# Minibinder mutations against a DUF6950 protein

The target is a DUF6950 domain-containing protein from the Rhizobium/Agrobacterium group.

Target sequence: MTDISEMLKAYLAEAEDAPMVWGESDCSTWPAKWVERVRGVSVPLPAWSSREEAHALMRDTGSLVSLWDEALSECGIYETAVPSIGDVGVILSHAHGEAGGIFIDGGYFAWRAEPTGYRILRPRQNTIVKVWSIQ

Starting binder: SLKLLLENAFETIKERLKDFESGVSEEEIKKDIVELFKFIRKRVDDEEELKKLLRKIKERVQEELREADSPIRRRFLELVYDEIEKELGQ

Every structure and outcome here is a computed prediction, and none rests on a binding measurement.

## Around the target's His94, Arg122 and Arg124

What happens when the binder takes D19N and E64L together? Asp19, in its first helix, hydrogen-bonds to the target's His94 and forms a salt bridge with Arg124, while Glu64, in the third, has no steady target contact. The mutant is inferior by the score. Asn19 still lies against Arg124 but loses both polar links, and Leu64 stays out of contact. The lost links are the likelier cause, though this pair cannot establish that.

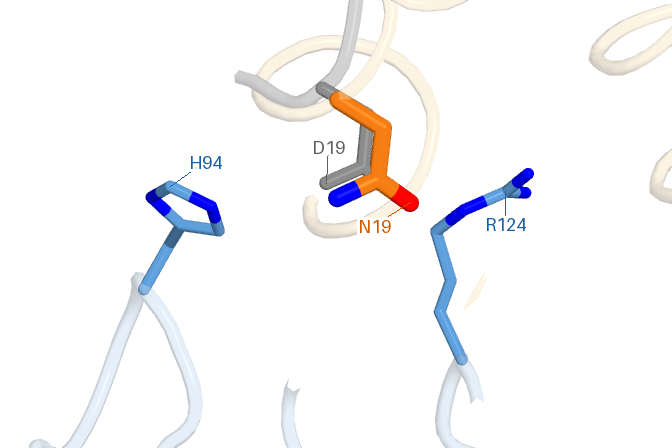
D19N beside His94 and Arg124, with the old side chain gray, the new one orange and target residues blue. These views use one predicted model apiece and draw its polar contacts as dashes; the text goes by what most predictions agree on, which may be fewer bonds.

Does E35Q matter, given that Glu35, in the binder's second helix, rests against the target's Arg122? The score is about level. Gln35 makes the same contact, which suggests that it does not depend on charge.

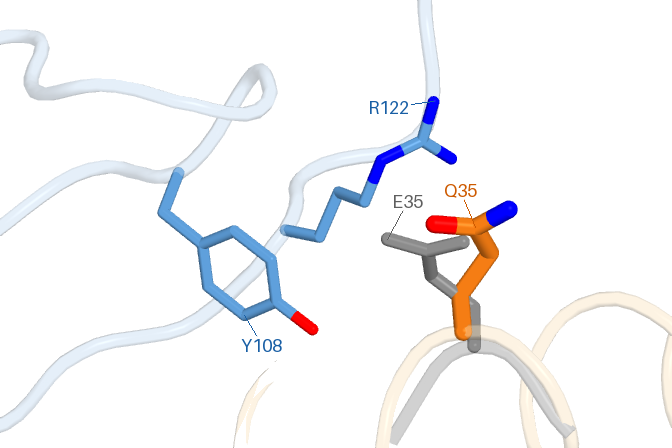
E35Q with the target's Tyr108 and Arg122.

What about S22T, where the binder's serine only grazes the target's His94? Again the score hardly moves. Threonine stays just as peripheral, so its extra methyl group probably has little to meet.

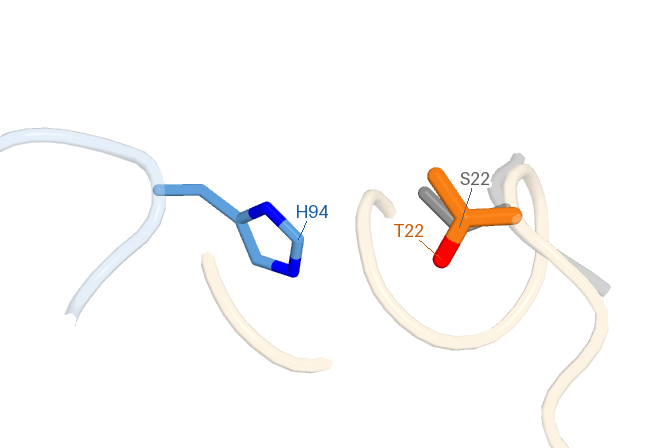
S22T near the target's His94.

How does D32N fare, when Asp32 of the second helix has a salt bridge to the target's Arg124? By the score, it is inferior. Asn32 merely brushes Arg122, and the binder's Val24 also leaves Arg124. The amide seems to offer nothing in place of these contacts, and the starting sequence remains the working design.

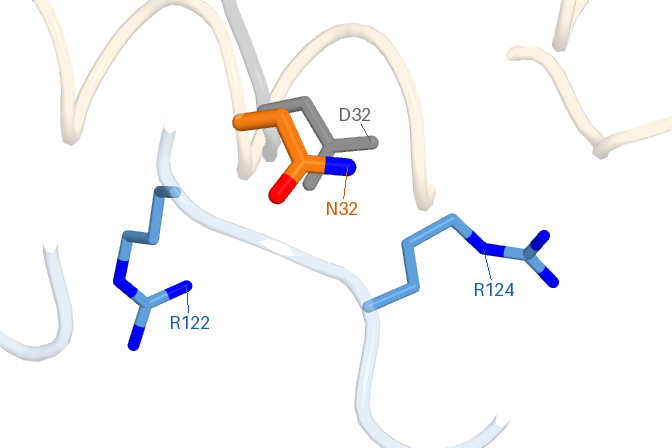
D32N with the target's Arg122 and Arg124.

## The first helix and the target's Trp111 and His94

What do L4I and E11L do together? The binder's Leu4 sits against the target's Glu16 and Tyr118, and Glu11 hydrogen-bonds to His96. This mutant is superior by the score and becomes the working design. Ile4 adds a contact with the target's Ile120, and Leu11 settles on Trp111. The binder's Glu15 gains a hydrogen bond to the Ala95 backbone, while Asn8 loses one to Ile120. Better nonpolar packing is a plausible reason, but neither mutation can claim it alone.

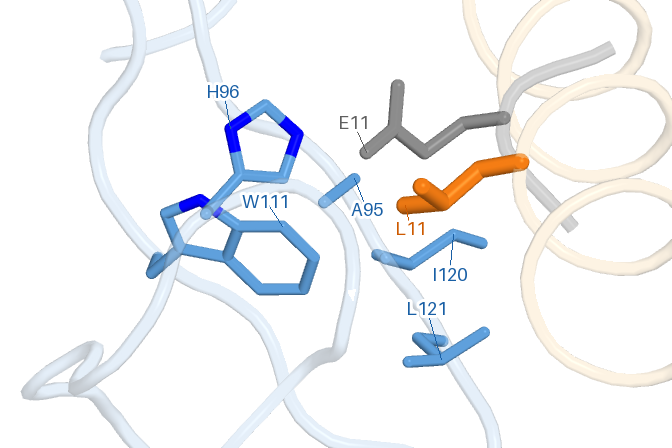
E11L among the target's Ala95, His96, Trp111, Ile120 and Leu121.

What does D19N do alone, with Asp19 still paired to the target's Arg124? It scores as inferior to the working design. Asn19 touches the arginine without a salt bridge, as it did earlier, so the negative charge appears useful here.

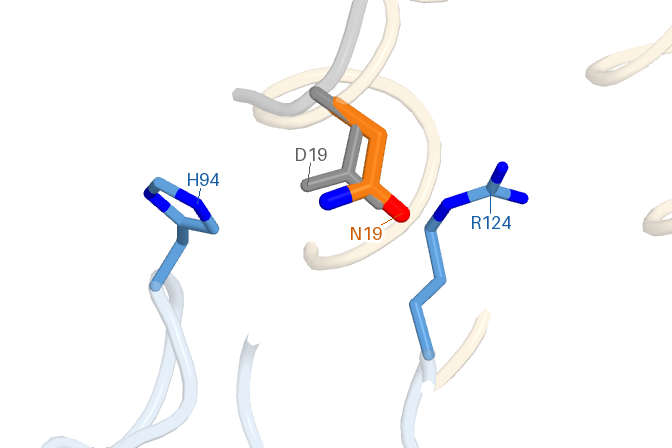
D19N with the target's His94 and Arg124.

How does L11I compare, swapping the leucine on the target's Trp111 for its isomer? The score rates it inferior. Ile11 meets Arg119 instead, the binder's Ile4 loses Tyr118 and Ile120, and Glu15 loses its bond to Ala95. Branching next to the backbone may fit this spot poorly.

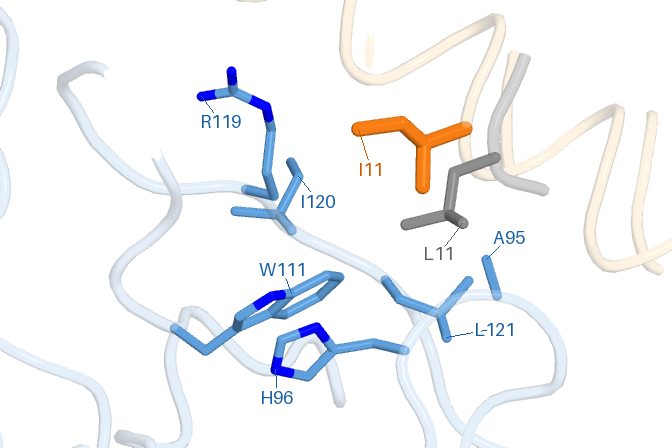
L11I with nearby target residues, including Trp111 and Arg119.

And L11T with K18R, where Leu11 touches the target's Trp111 and Lys18 lies along His94? The pair is inferior by the score. Both new side chains keep those partners, yet the contact from Ile4 to Ile120 and the bond from Glu15 to Ala95 disappear again. Threonine branches like isoleucine and may share its problem, although Arg18 could contribute.

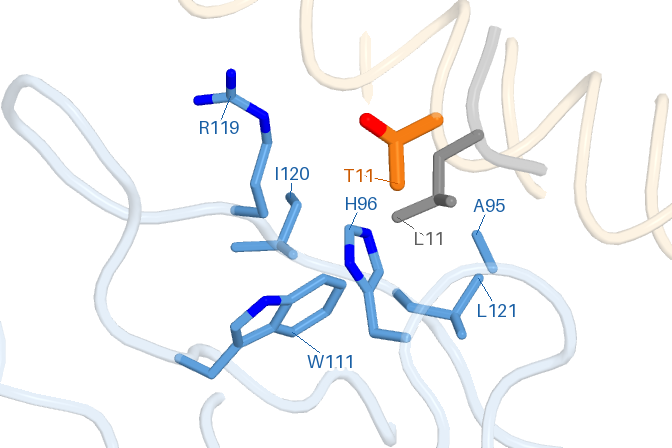
L11T with the target's Trp111 and its neighbors.

What follows from E15L and K18D? The binder's Glu15 contacts the target's Ser93, His94 and Leu121 and hydrogen-bonds to the backbone of His94 and Ala95, while Lys18 flanks His94. The result is far inferior by the score. Leu15 retains only Leu121, and the short Asp18 scarcely reaches His94. A leucine side chain cannot accept hydrogen bonds, so losing hold of this loop is a likely cause, with each mutation's share unknown.

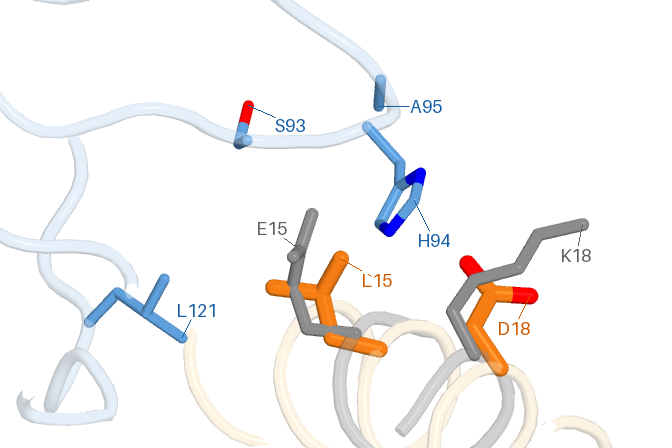
E15L and K18D with the target's Ser93, His94, Ala95 and Leu121.

## From the target's Ile120 to Arg124

Does E28D change things, shortening a second-helix side chain that forms a salt bridge with the target's Arg124? The score is much the same, and the working design stays. Asp28 hardly reaches the arginine. The bridge may be dispensable because the binder's Asp19 and Asp32 also serve that residue.

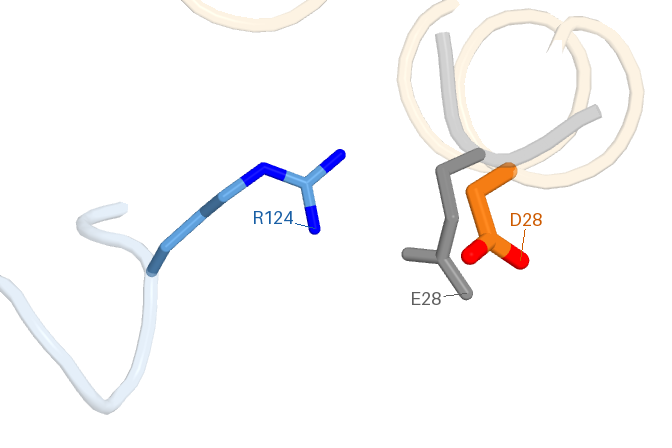
E28D near the target's Arg124.

What comes of T12N, at a first-helix threonine that only skims the target's Leu121? The mutant is superior by the score and is carried forward. Asn12 packs against Leu121 and hydrogen-bonds to the backbone of Ile120 and Arg122. The binder's Asn8 regains its bond to Ile120 and Asp32 adds a salt bridge to Arg122, though Ile4 loses Tyr118 and Ile120. An amide both donates and accepts hydrogen bonds, which probably suits this exposed stretch of backbone.

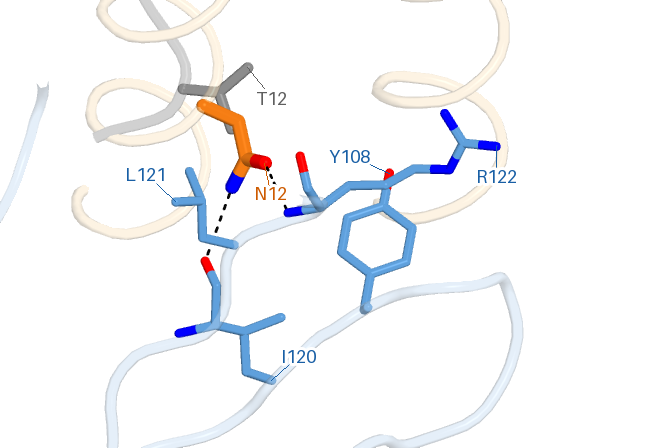
T12N with the target's Tyr108, Ile120, Leu121 and Arg122.

What if N12P replaces that asparagine, with its bonds to the target's Ile120 and Arg122? By the score, the mutant is far inferior. Pro12 touches Leu121 but makes neither bond, and the binder's Asp32 loses its bridge to Arg122. Proline may also distort the helix.

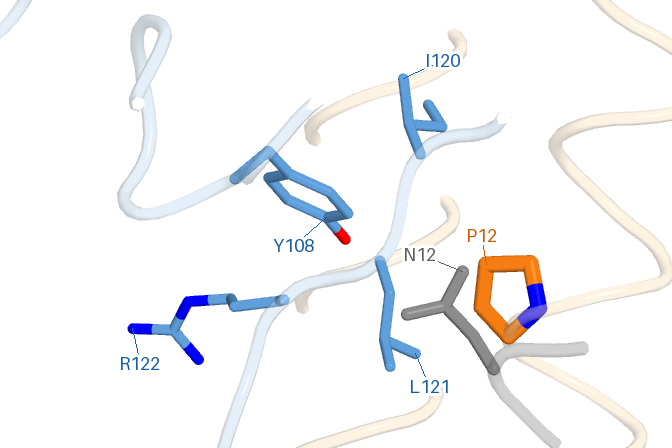
N12P with the target's Tyr108, Ile120, Leu121 and Arg122.

How does D32L do, now that Asp32 bridges to both Arg122 and Arg124 of the target? It comes out about even and is not adopted. Leu32 packs against Arg124, perhaps making up for the lost bridges in a way asparagine did not. The two were tried in different designs, but charge does not look essential here.

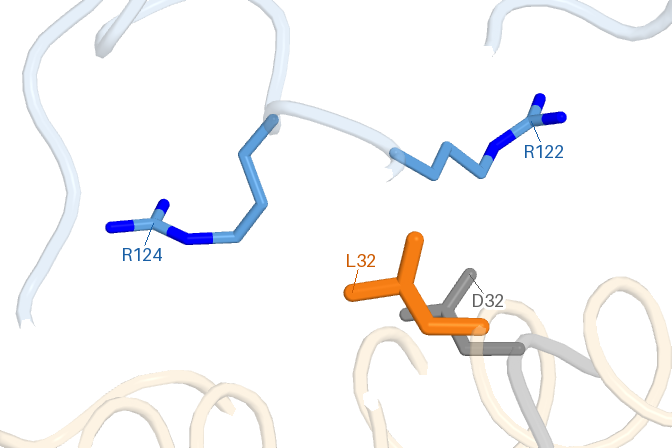
D32L with the target's Arg122 and Arg124.

What about E15K with F39M? Glu15 holds the target's His94 and Ala95 backbone, and Phe39, in the binder's second helix, rests on Tyr108 and Ile120. The score puts this mutant far inferior. No reliable bound arrangement is predicted, so its contacts cannot be read. Lysine cannot accept hydrogen bonds as glutamate does, and methionine lacks a flat ring, so either or both could be responsible.

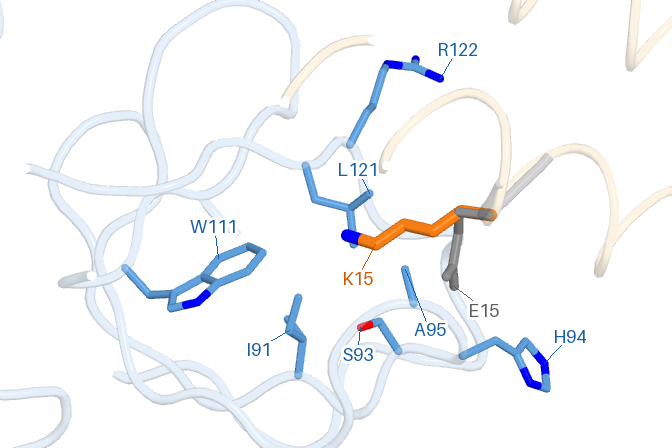
E15K, laid onto the earlier design's pose, with target residues including Ser93, His94 and Ala95.

How does N12A fare, putting a helix-friendly residue where Asn12 bonds to the target's Ile120 and Arg122? It is far inferior by the score. Ala12 has only a glancing contact with Leu121, the binder's Leu11 loses its own contact there, and Asp32 lets go of Arg122. Since alanine and proline both fall so far, the missing amide is the likely common cause.

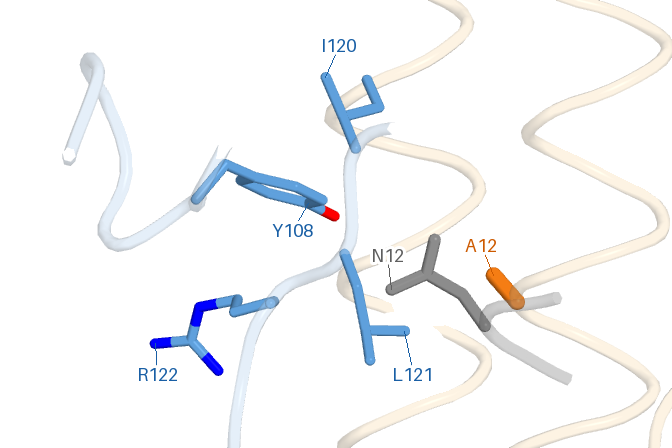
N12A with the target's Tyr108, Ile120, Leu121 and Arg122.

What does reversing a charge with R16D do? The binder's Arg16 hydrogen-bonds to the target's Arg122 backbone but sits close to the positive Arg124. The score is essentially unchanged, so Arg16 stays. Asp16 gives up the hydrogen bond and forms a salt bridge with Arg124, and the two effects may cancel.

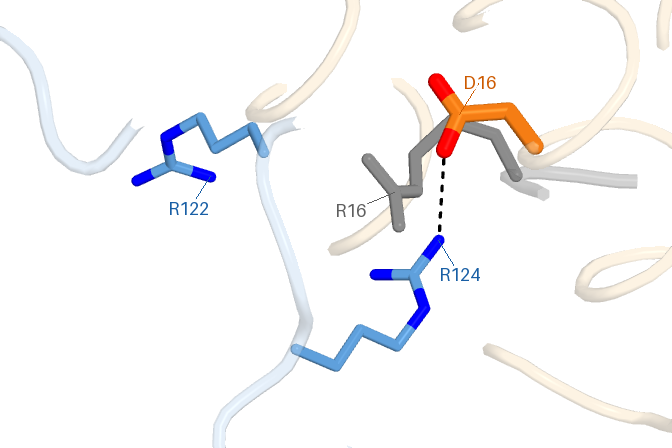
R16D with the target's Arg122 and Arg124.

## The start of the first helix

What is the effect of N8A, where Asn8 touches the target's Ile120 and hydrogen-bonds to its backbone? The score finds it superior, making it the working design. Ala8 has little contact itself, but the binder's Ile4 regains Tyr118 and Ile120, and Lys14 reaches Ala95. A small residue that favors helices may let its neighbors sit better.

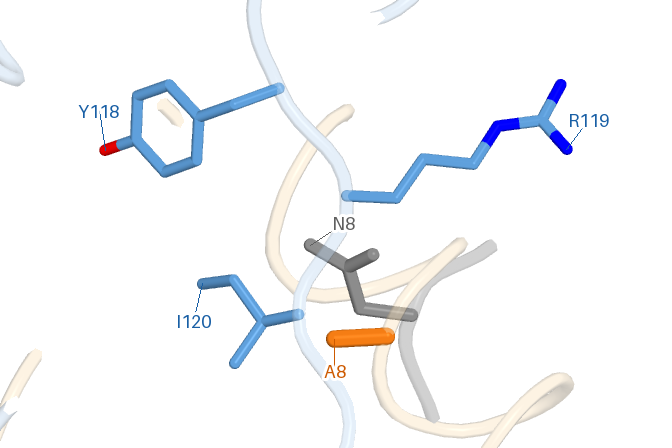
N8A with the target's Tyr118, Arg119 and Ile120.

How does I4Y compare, when Ile4 lies against the target's Glu16, Tyr118 and Ile120? It is inferior by the score. Tyr4 stays on Glu16 and hydrogen-bonds to its backbone but leaves the other two, and the binder's Ser1 loses its bond to Glu16. The larger ring apparently fits this patch less well.

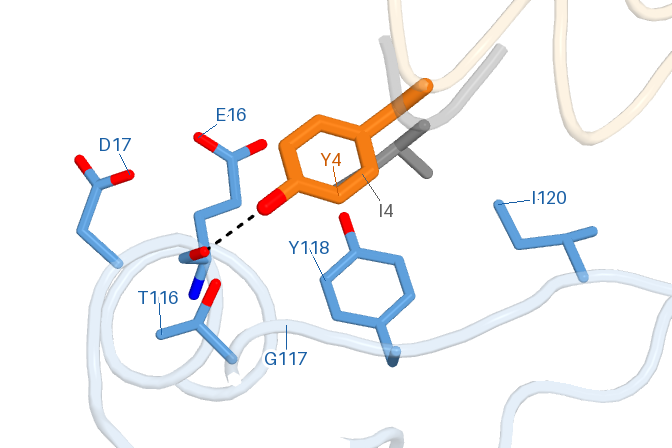
I4Y with target residues including Glu16, Tyr118 and Ile120.

## The whole interface

The best design carries L4I, N8A, E11L and T12N. It is far superior to the start by the score, and its interface is predicted with confidence.

Final binder: SLKILLEAAFLNIKERLKDFESGVSEEEIKKDIVELFKFIRKRVDDEEELKKLLRKIKERVQEELREADSPIRRRFLELVYDEIEKELGQ

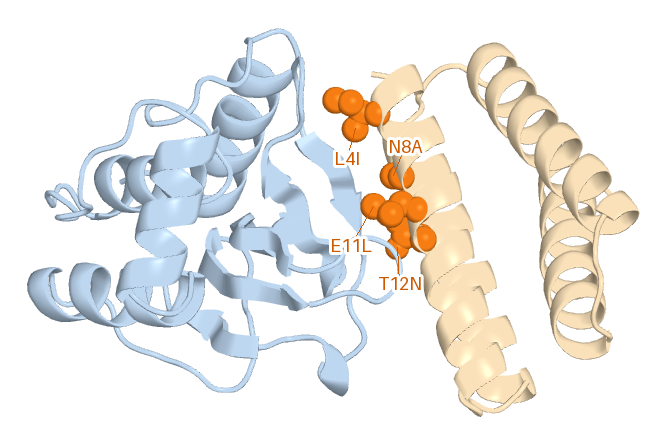
The final complex, with the target pale blue, the binder pale orange and side chains that differ from the start as orange spheres.

The predictions favor a first helix that pairs nonpolar packing with hydrogen bonds to the target's backbone. On the binder, that means compact Ile4 against Tyr118 and Ile120, small Ala8, Leu11 on Trp111, and above all Asn12 bonding to Ile120 and Arg122. An acidic residue at 19 suits the target's Arg124. Glu15, which holds the His94 loop, and Phe39, which rests on Tyr108 and Ile120, look worth keeping, although each was changed only in a double mutant.

Binder positions 16, 22, 28 and 35 tolerate the substitutions tried, and 32 accepts aspartate or leucine. The predictions argue against tyrosine at 4, isoleucine and possibly threonine at 11, alanine or proline at 12, and asparagine at 19 or 32.